User: The target is an Fe-S cluster protein from the Parcubacteria group: MSFYREKILDHYSNPRNAGVLQDADCAHHLDNPLCGDAIDVFVKLRDNKIVDIAFQAGGCAISIAAMSMLSEKVKGMSRDAVLKLSEDDIIALLGIPLTMSRIKCGTLGLNALQSAIQKYDKQRTTKNSRS
The starting design is a 93-residue minibinder: PLREPTFEELFEIGRRVLREHGIRISDARLRRVLAGWGGDAANPDVAIFFLLDVLAAAYPRSRAPKTPKGRVAKALKLAREMEAAVERVRREQ

Predicted structure:
Amino acid sequence: MSFYREKILDHYSNPRNAGVLQDADCAHHLDNPLCGDAIDVFVKLRDNKIVDIAFQAGGCAISIAAMSMLSEKVKGMSRDAVLKLSEDDIIALLGIPLTMSRIKCGTLGLNALQSAIQKYDKQRTTKNSRS
Amino acid sequence: PLREPTFEELFEIGRRVLREHGIRISDARLRRVLAGWGGDAANPDVAIFFLLDVLAAAYPRSRAPKTPKGRVAKALKLAREMEAAVERVRREQ
């Protein structure tokens, strides 16, 4: 039995960090209304690092499992390192060959996470602006 | 020399296996899920994820499990049956 297949099934049935963060520093929602996938990501930042993360997802098994794995990977990572993650990192987390449509399911959570951080950066830049 | 099942053969295999387990899903929904997976639905390494998506799309009144753990258990059983049917198609000739 494939290690990666078992890992995906475990993360699908026991998603890590599922839920919300009431004290999140940033959050973002994405959906794809064409396929019905949706995700909410909540992030707590300290000293430019991800110190806590939560998500709620509805959709395909690949999107749920990928976000569960991603949530574990990004804890303790710097904000800048998270913004540099790509589709190739999602492919590496999943570890099995998938069609492009399934890989796009797997990247929805990454896109939501990166958007949440980008909004936080924009808000900080706006707050620090002075005449 | 083994051949690969066609899309219609995979659809009919899936439809039969699901019906035998009391899983109700429209032909149109099954085709949409299968189209997103294509020939990977016949690949034993990934077919289980296709079946998880099928079980999530099944009608509420069917015998499709409602929990992720229940869906994994059911999908494992369906995947073994689907693999056996696909292998019969591959061996025909």
How does it sit?

Reply: All structures and outcomes here come from prediction, with nothing measured in an experiment. The binder's third helix lays I48, F49 and L52 across a largely nonpolar patch of the target: I8, L9, Y12, A61, I62 and I96, flanked by R5. Binder D53 hydrogen-bonds to the backbone of target A61 and forms a salt bridge with target R102, which binder W37 also touches. The fourth helix rests against target L9, Y12, S13 and N14. This design is our first reference.

User: What do L52I and R71F do together?

Reply: The mutant ranks lower. I52 still meets target Y12 and A61, and F71 only grazes Y12, as the arginine did. Binder P68 loses target S13, suggesting a small shift that could come from either mutation.

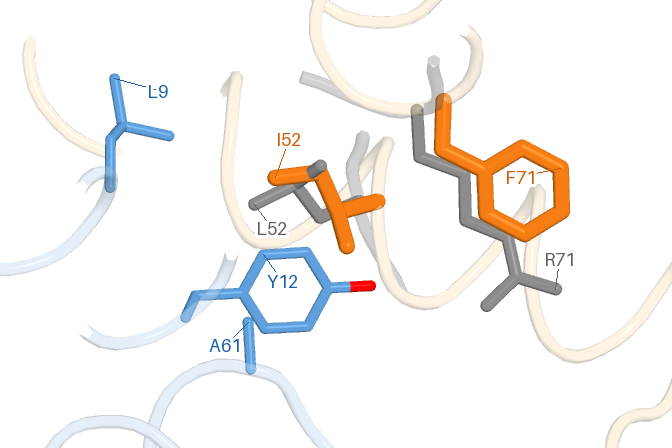
L52I and R71F near target L9, Y12 and A61, with old side chains gray, new ones orange and target residues blue. Each close-up shows one of several predicted models, with close polar atoms joined by dashes; the discussion ignores those that don't recur across predictions.

User: And I48G with F49K?

Reply: Computed binding goes down sharply, and the binder cannot be placed reliably. Both original residues contact target R5 and L9, and F49 also reaches I8, I62 and I96. Glycine removes a side chain and lysine brings charge to a greasy patch, so either could be damaging.

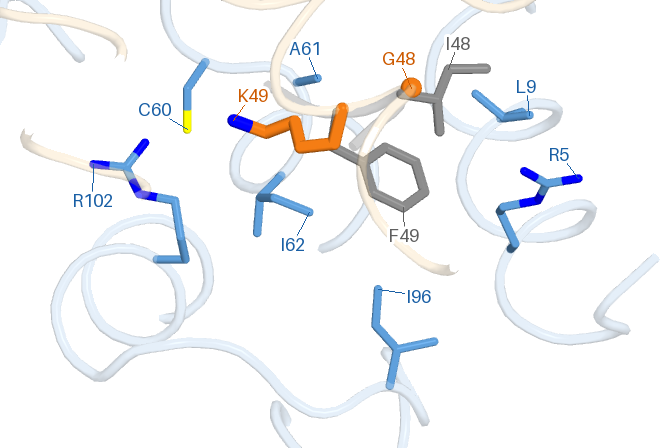
I48G and F49K, overlaid on the reference pose, near target R5, L9, I62 and I96.

User: What about R71K?

Reply: It is computed to be unfavorable. Both side chains just brush target Y12, and binder G36 even gains a backbone hydrogen bond to target T99, so the contacts don't explain the drop.

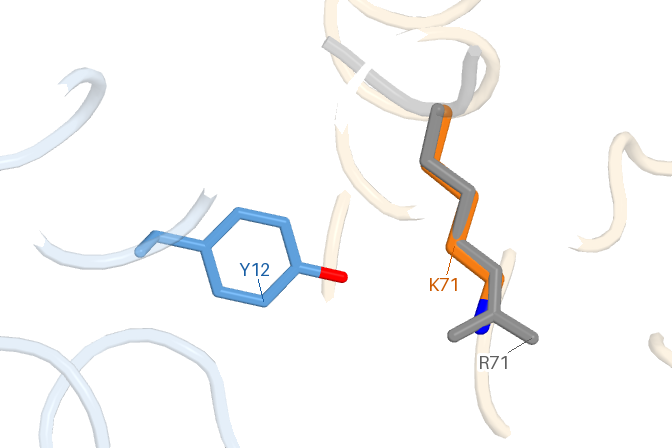
R71K beside target Y12.

User: How does F49S fare?

Reply: The modelled interface deteriorates badly. Phenylalanine lies against target R5, I8, L9, I62 and I96, whereas serine only skims I8 and I62. A small polar side chain probably leaves this hydrophobic surface poorly covered.

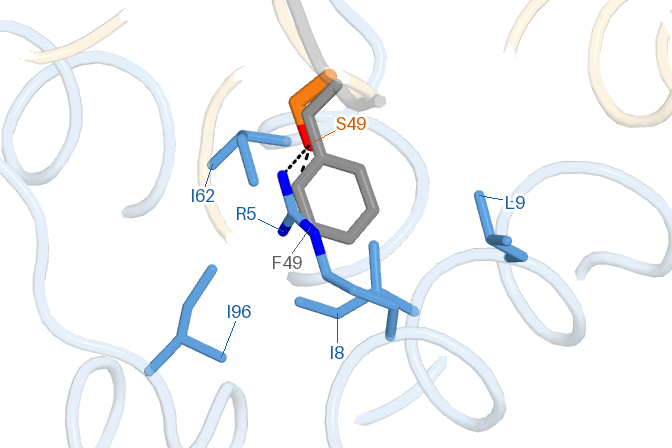
F49S among target R5, I8, L9, I62 and I96.

User: What happens with W37Y?

Reply: It is predicted to strengthen binding and becomes the reference. Tyrosine gives up target I62 but stays against R102. The backbone hydrogen bond from binder G36 moves from target S101 to T99, and binder D45 gains contact with target M1 and R5. The smaller ring may let the binder settle more comfortably.

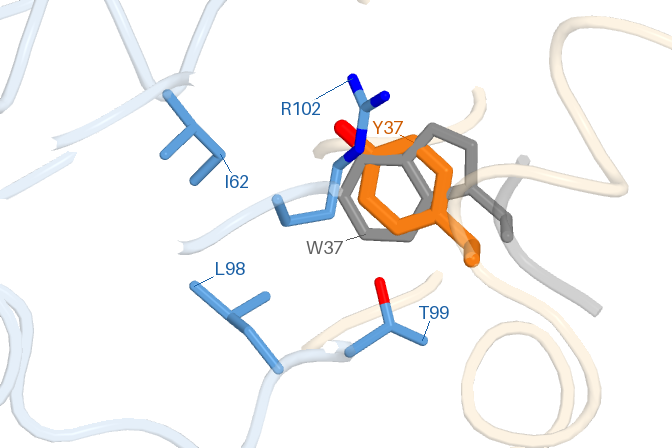
W37Y near target I62, L98, T99 and R102.

User: And D40E with I48V?

Reply: Computed binding goes up, so both carry forward. In a binder loop, the longer E40 rests on target P97, which aspartate only brushed, while V48 keeps target R5 and L9. Binder V46 also reaches P97, though G36 loses a backbone hydrogen bond to target R102. Better coverage of the proline may help, but the two effects cannot be separated.

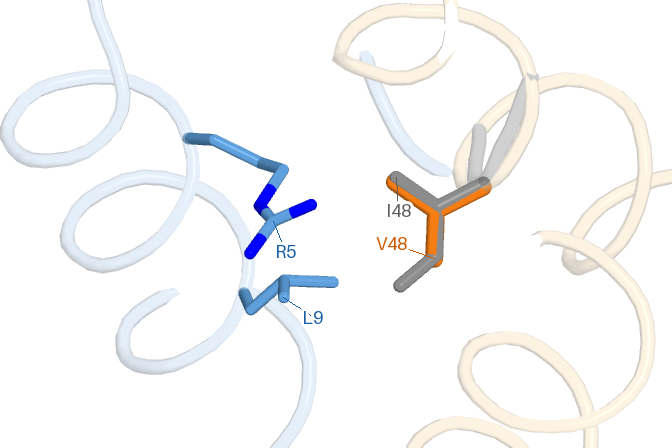
I48V beside target R5 and L9.

User: What comes of A47S and F49V?

Reply: This mutant ranks higher and is the new reference. Position 47 makes no lasting target contact either way, and V49 retains only target I62. However, binder P44 gains a backbone hydrogen bond to target R5, D45 bonds to target S2, and V46 meets target I96. The salt bridges from D45 to R5 and D53 to R102 disappear. Valine may permit a different seating while staying hydrophobic, unlike serine at 49, though A47S could contribute.

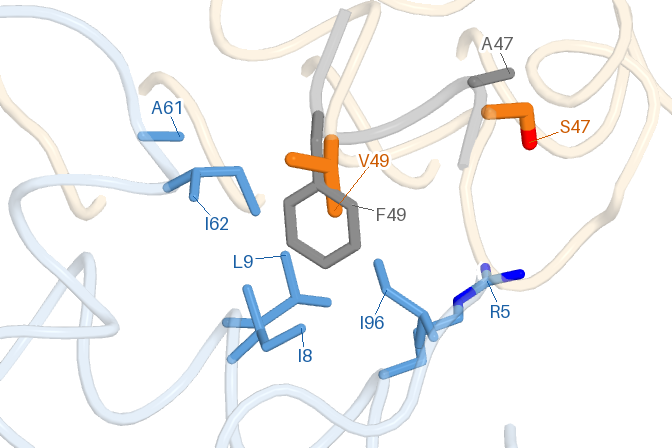
A47S and F49V, with target R5, I8, L9, A61, I62 and I96.

User: How about E40V with L52A?

Reply: Computed binding is essentially unchanged, and the reference stays. V40 still covers target P97. A52 loses target L9 and A61 and hardly reaches Y12, while binder Y37, P68 and L76 also shed contacts. The contacts don't explain why this costs so little.

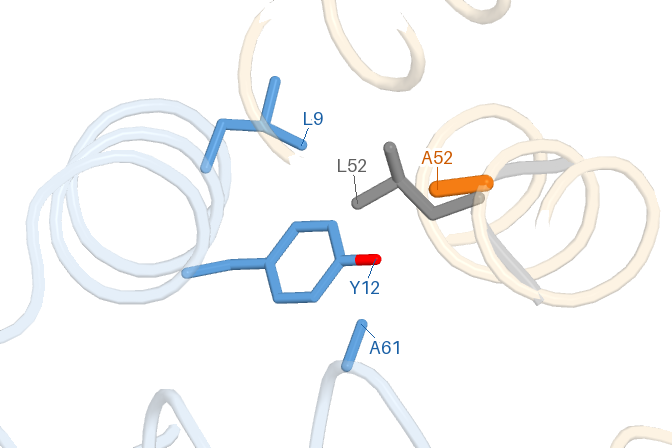
L52A near target L9, Y12 and A61.

User: What does D45W do?

Reply: It is predicted to weaken binding greatly, leaving no dependable pose. The aspartate, in a binder loop, hydrogen-bonds to target S2 and lies against R5. Tryptophan is probably too bulky for that spot.

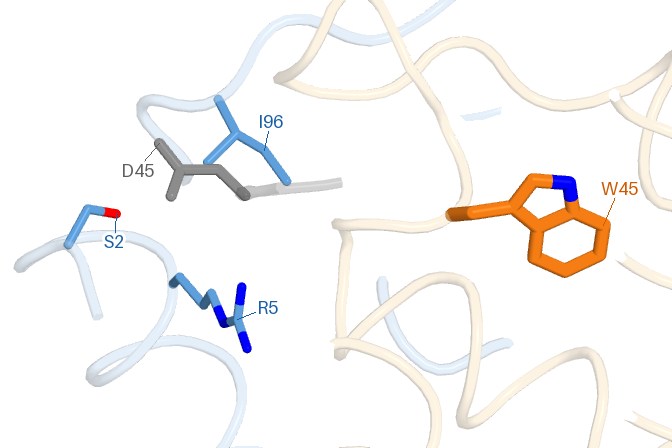
D45W, overlaid on the reference pose, near target S2, R5 and I96.

User: And Y37N?

Reply: The mutant ranks far lower. Asparagine hydrogen-bonds to target R102, but the ring's packing against L98 and R102 is gone. Binder E40 and V46 lose target P97 and I96 respectively, although the D53 salt bridge returns. A broad aromatic face seems more useful here than a small polar group.

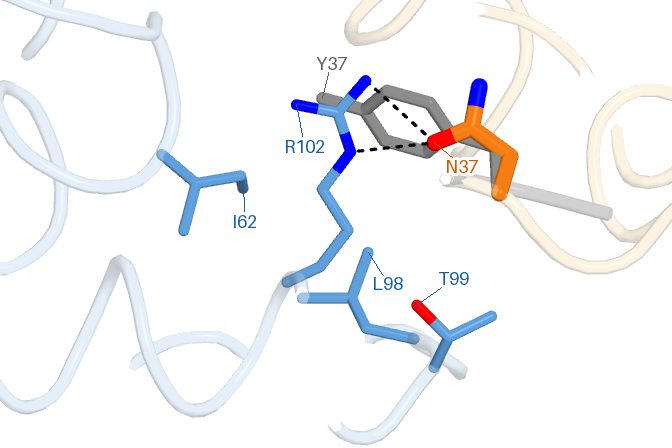
Y37N near target I62, L98, T99 and R102.

User: What about V46F with V49I?

Reply: The pair is computed to be strongly unfavorable. F46 keeps target I96 and P97, I49 adds target I8 to I62, and the D53 salt bridge forms. Yet binder Y37, E40 and D45 lose their packing on target L98, P97 and R5 respectively. Added bulk at either position may push these neighbors away.

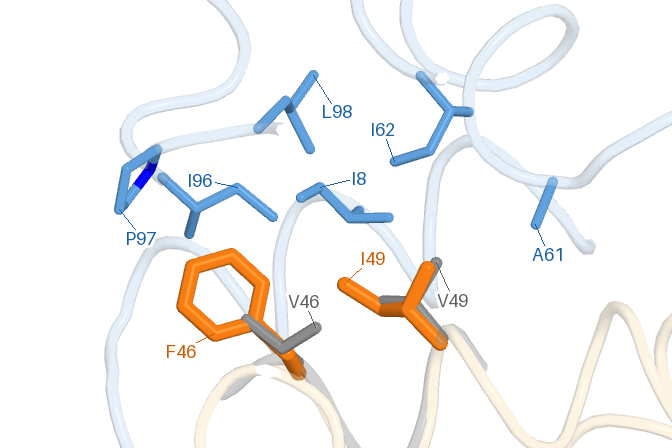
V46F and V49I among target I8, A61, I62, I96, P97 and L98.

User: How do L76F and E83A fare?

Reply: The modelled interface holds about level, so neither is kept. On the binder's fourth helix, F76 leaves target L9 and only grazes R5, while A83 loses the salt bridge to R5. Binder D45 takes up a bridge to R5, meets target M1 and shifts its hydrogen bond to the S2 backbone. That may offset the losses, which include binder P44's bond to R5.

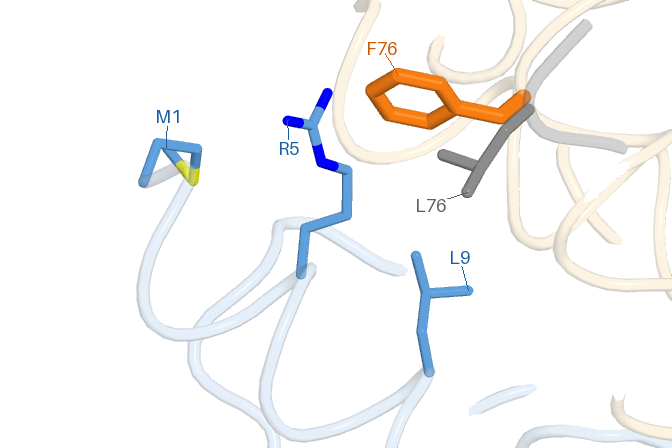
L76F near target M1, R5 and L9.

User: And G38L with D45S?

Reply: Computed binding goes down steeply. Loop position 38 just brushes target T99 before and after, while S45 loses the hydrogen bond to target S2 and scarcely reaches R5. This pair alone cannot show which mutation is responsible.

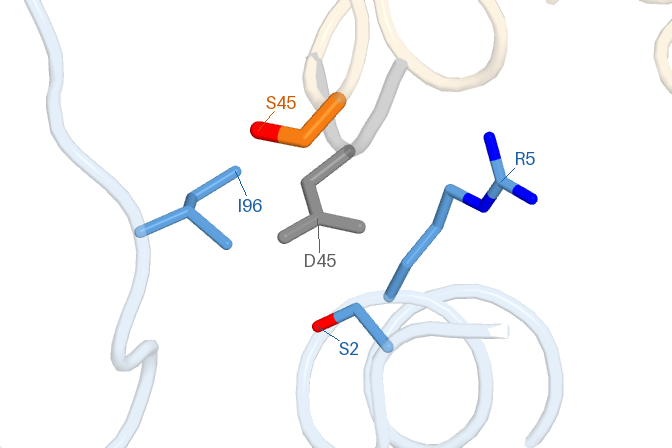
D45S near target S2, R5 and I96.

User: What does D45S do alone?

Reply: It ranks about the same as the reference and is not kept. Serine trades target S2 and R5 for M1 and I96, so the charge appears dispensable. That points to G38L, at least alongside S45, in the previous drop. The loop may need a backbone shape that glycine adopts more easily.

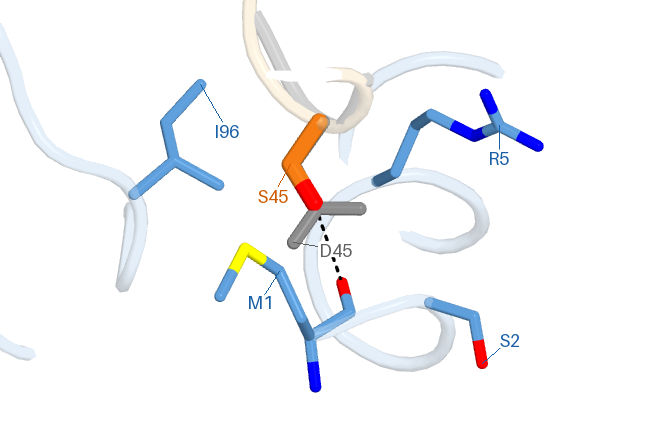
D45S with target M1, S2, R5 and I96.

User: What happens with P44E and D53F?

Reply: The modelled interface deteriorates severely, and the binder's placement becomes uncertain. In the reference, P44's backbone bonds to target R5, while D53 touches target C60 and bonds to the A61 backbone. Phenylalanine cannot make that side-chain bond, and losing proline may loosen the loop. Either could be responsible.

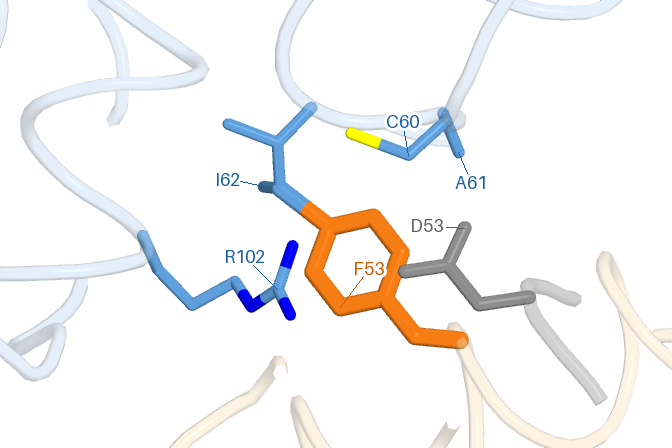
D53F near target C60, A61, I62 and R102.

User: And V48W?

Reply: It is predicted to weaken binding. Tryptophan adds target I8 and I96 to R5 and L9, binder L76 reaches R5, and the D53 salt bridge returns. But binder P44 and D45 lose their hydrogen bonds to target R5 and S2, and Y37 leaves target L98. The large ring probably disturbs the surrounding fit.

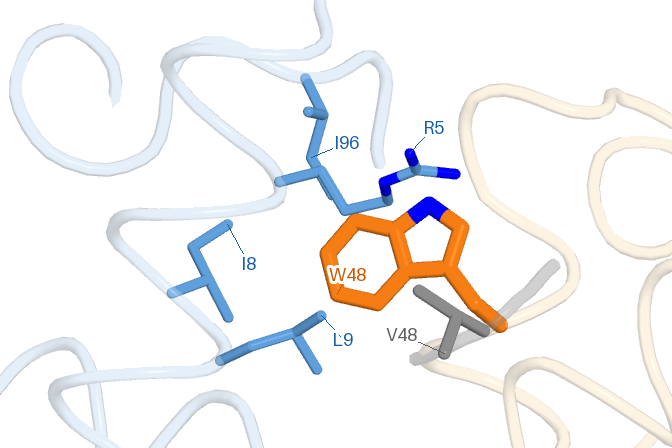
V48W among target R5, I8, L9 and I96.

User: Which design is best overall?

Reply: The one carrying W37Y, D40E, A47S, I48V and F49V ranks far higher than the start, with a confidently predicted interface: PLREPTFEELFEIGRRVLREHGIRISDARLRRVLAGYGGEAANPDVSVVFLLDVLAAAYPRSRAPKTPKGRVAKALKLAREMEAAVERVRREQ

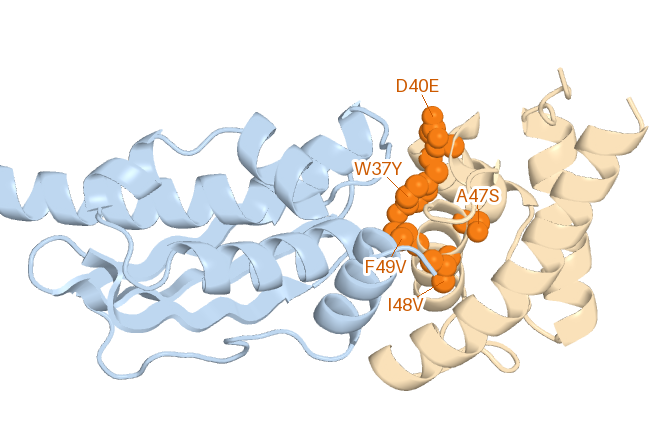
The final complex, with the target pale blue, the binder pale orange and side chains that differ from the start as orange spheres.

User: So what does this target want from a binder?

Reply: The predictions favor compact hydrophobic side chains at binder 46, 48 and 49, covering target R5, L9, I62, I96 and P97, plus tyrosine at 37 against target L98 and R102. Binder L52 and V72 cover target L9 and Y12, though alanine at 52 is tolerated alongside E40V. Glutamate or valine at 40 can meet target P97, and aspartate or serine suits 45.

The best design also keeps G38, R71 and the hydrogen bonds from G36, P44 and D53, although most of these are not tested singly. The predictions argue against tryptophan at 45 or 48, enlarging 46 and 49 together, and small polar residues at 37 or 49. Extra contacts or a salt bridge to target R102 do not reliably raise predicted binding when the surrounding fit suffers.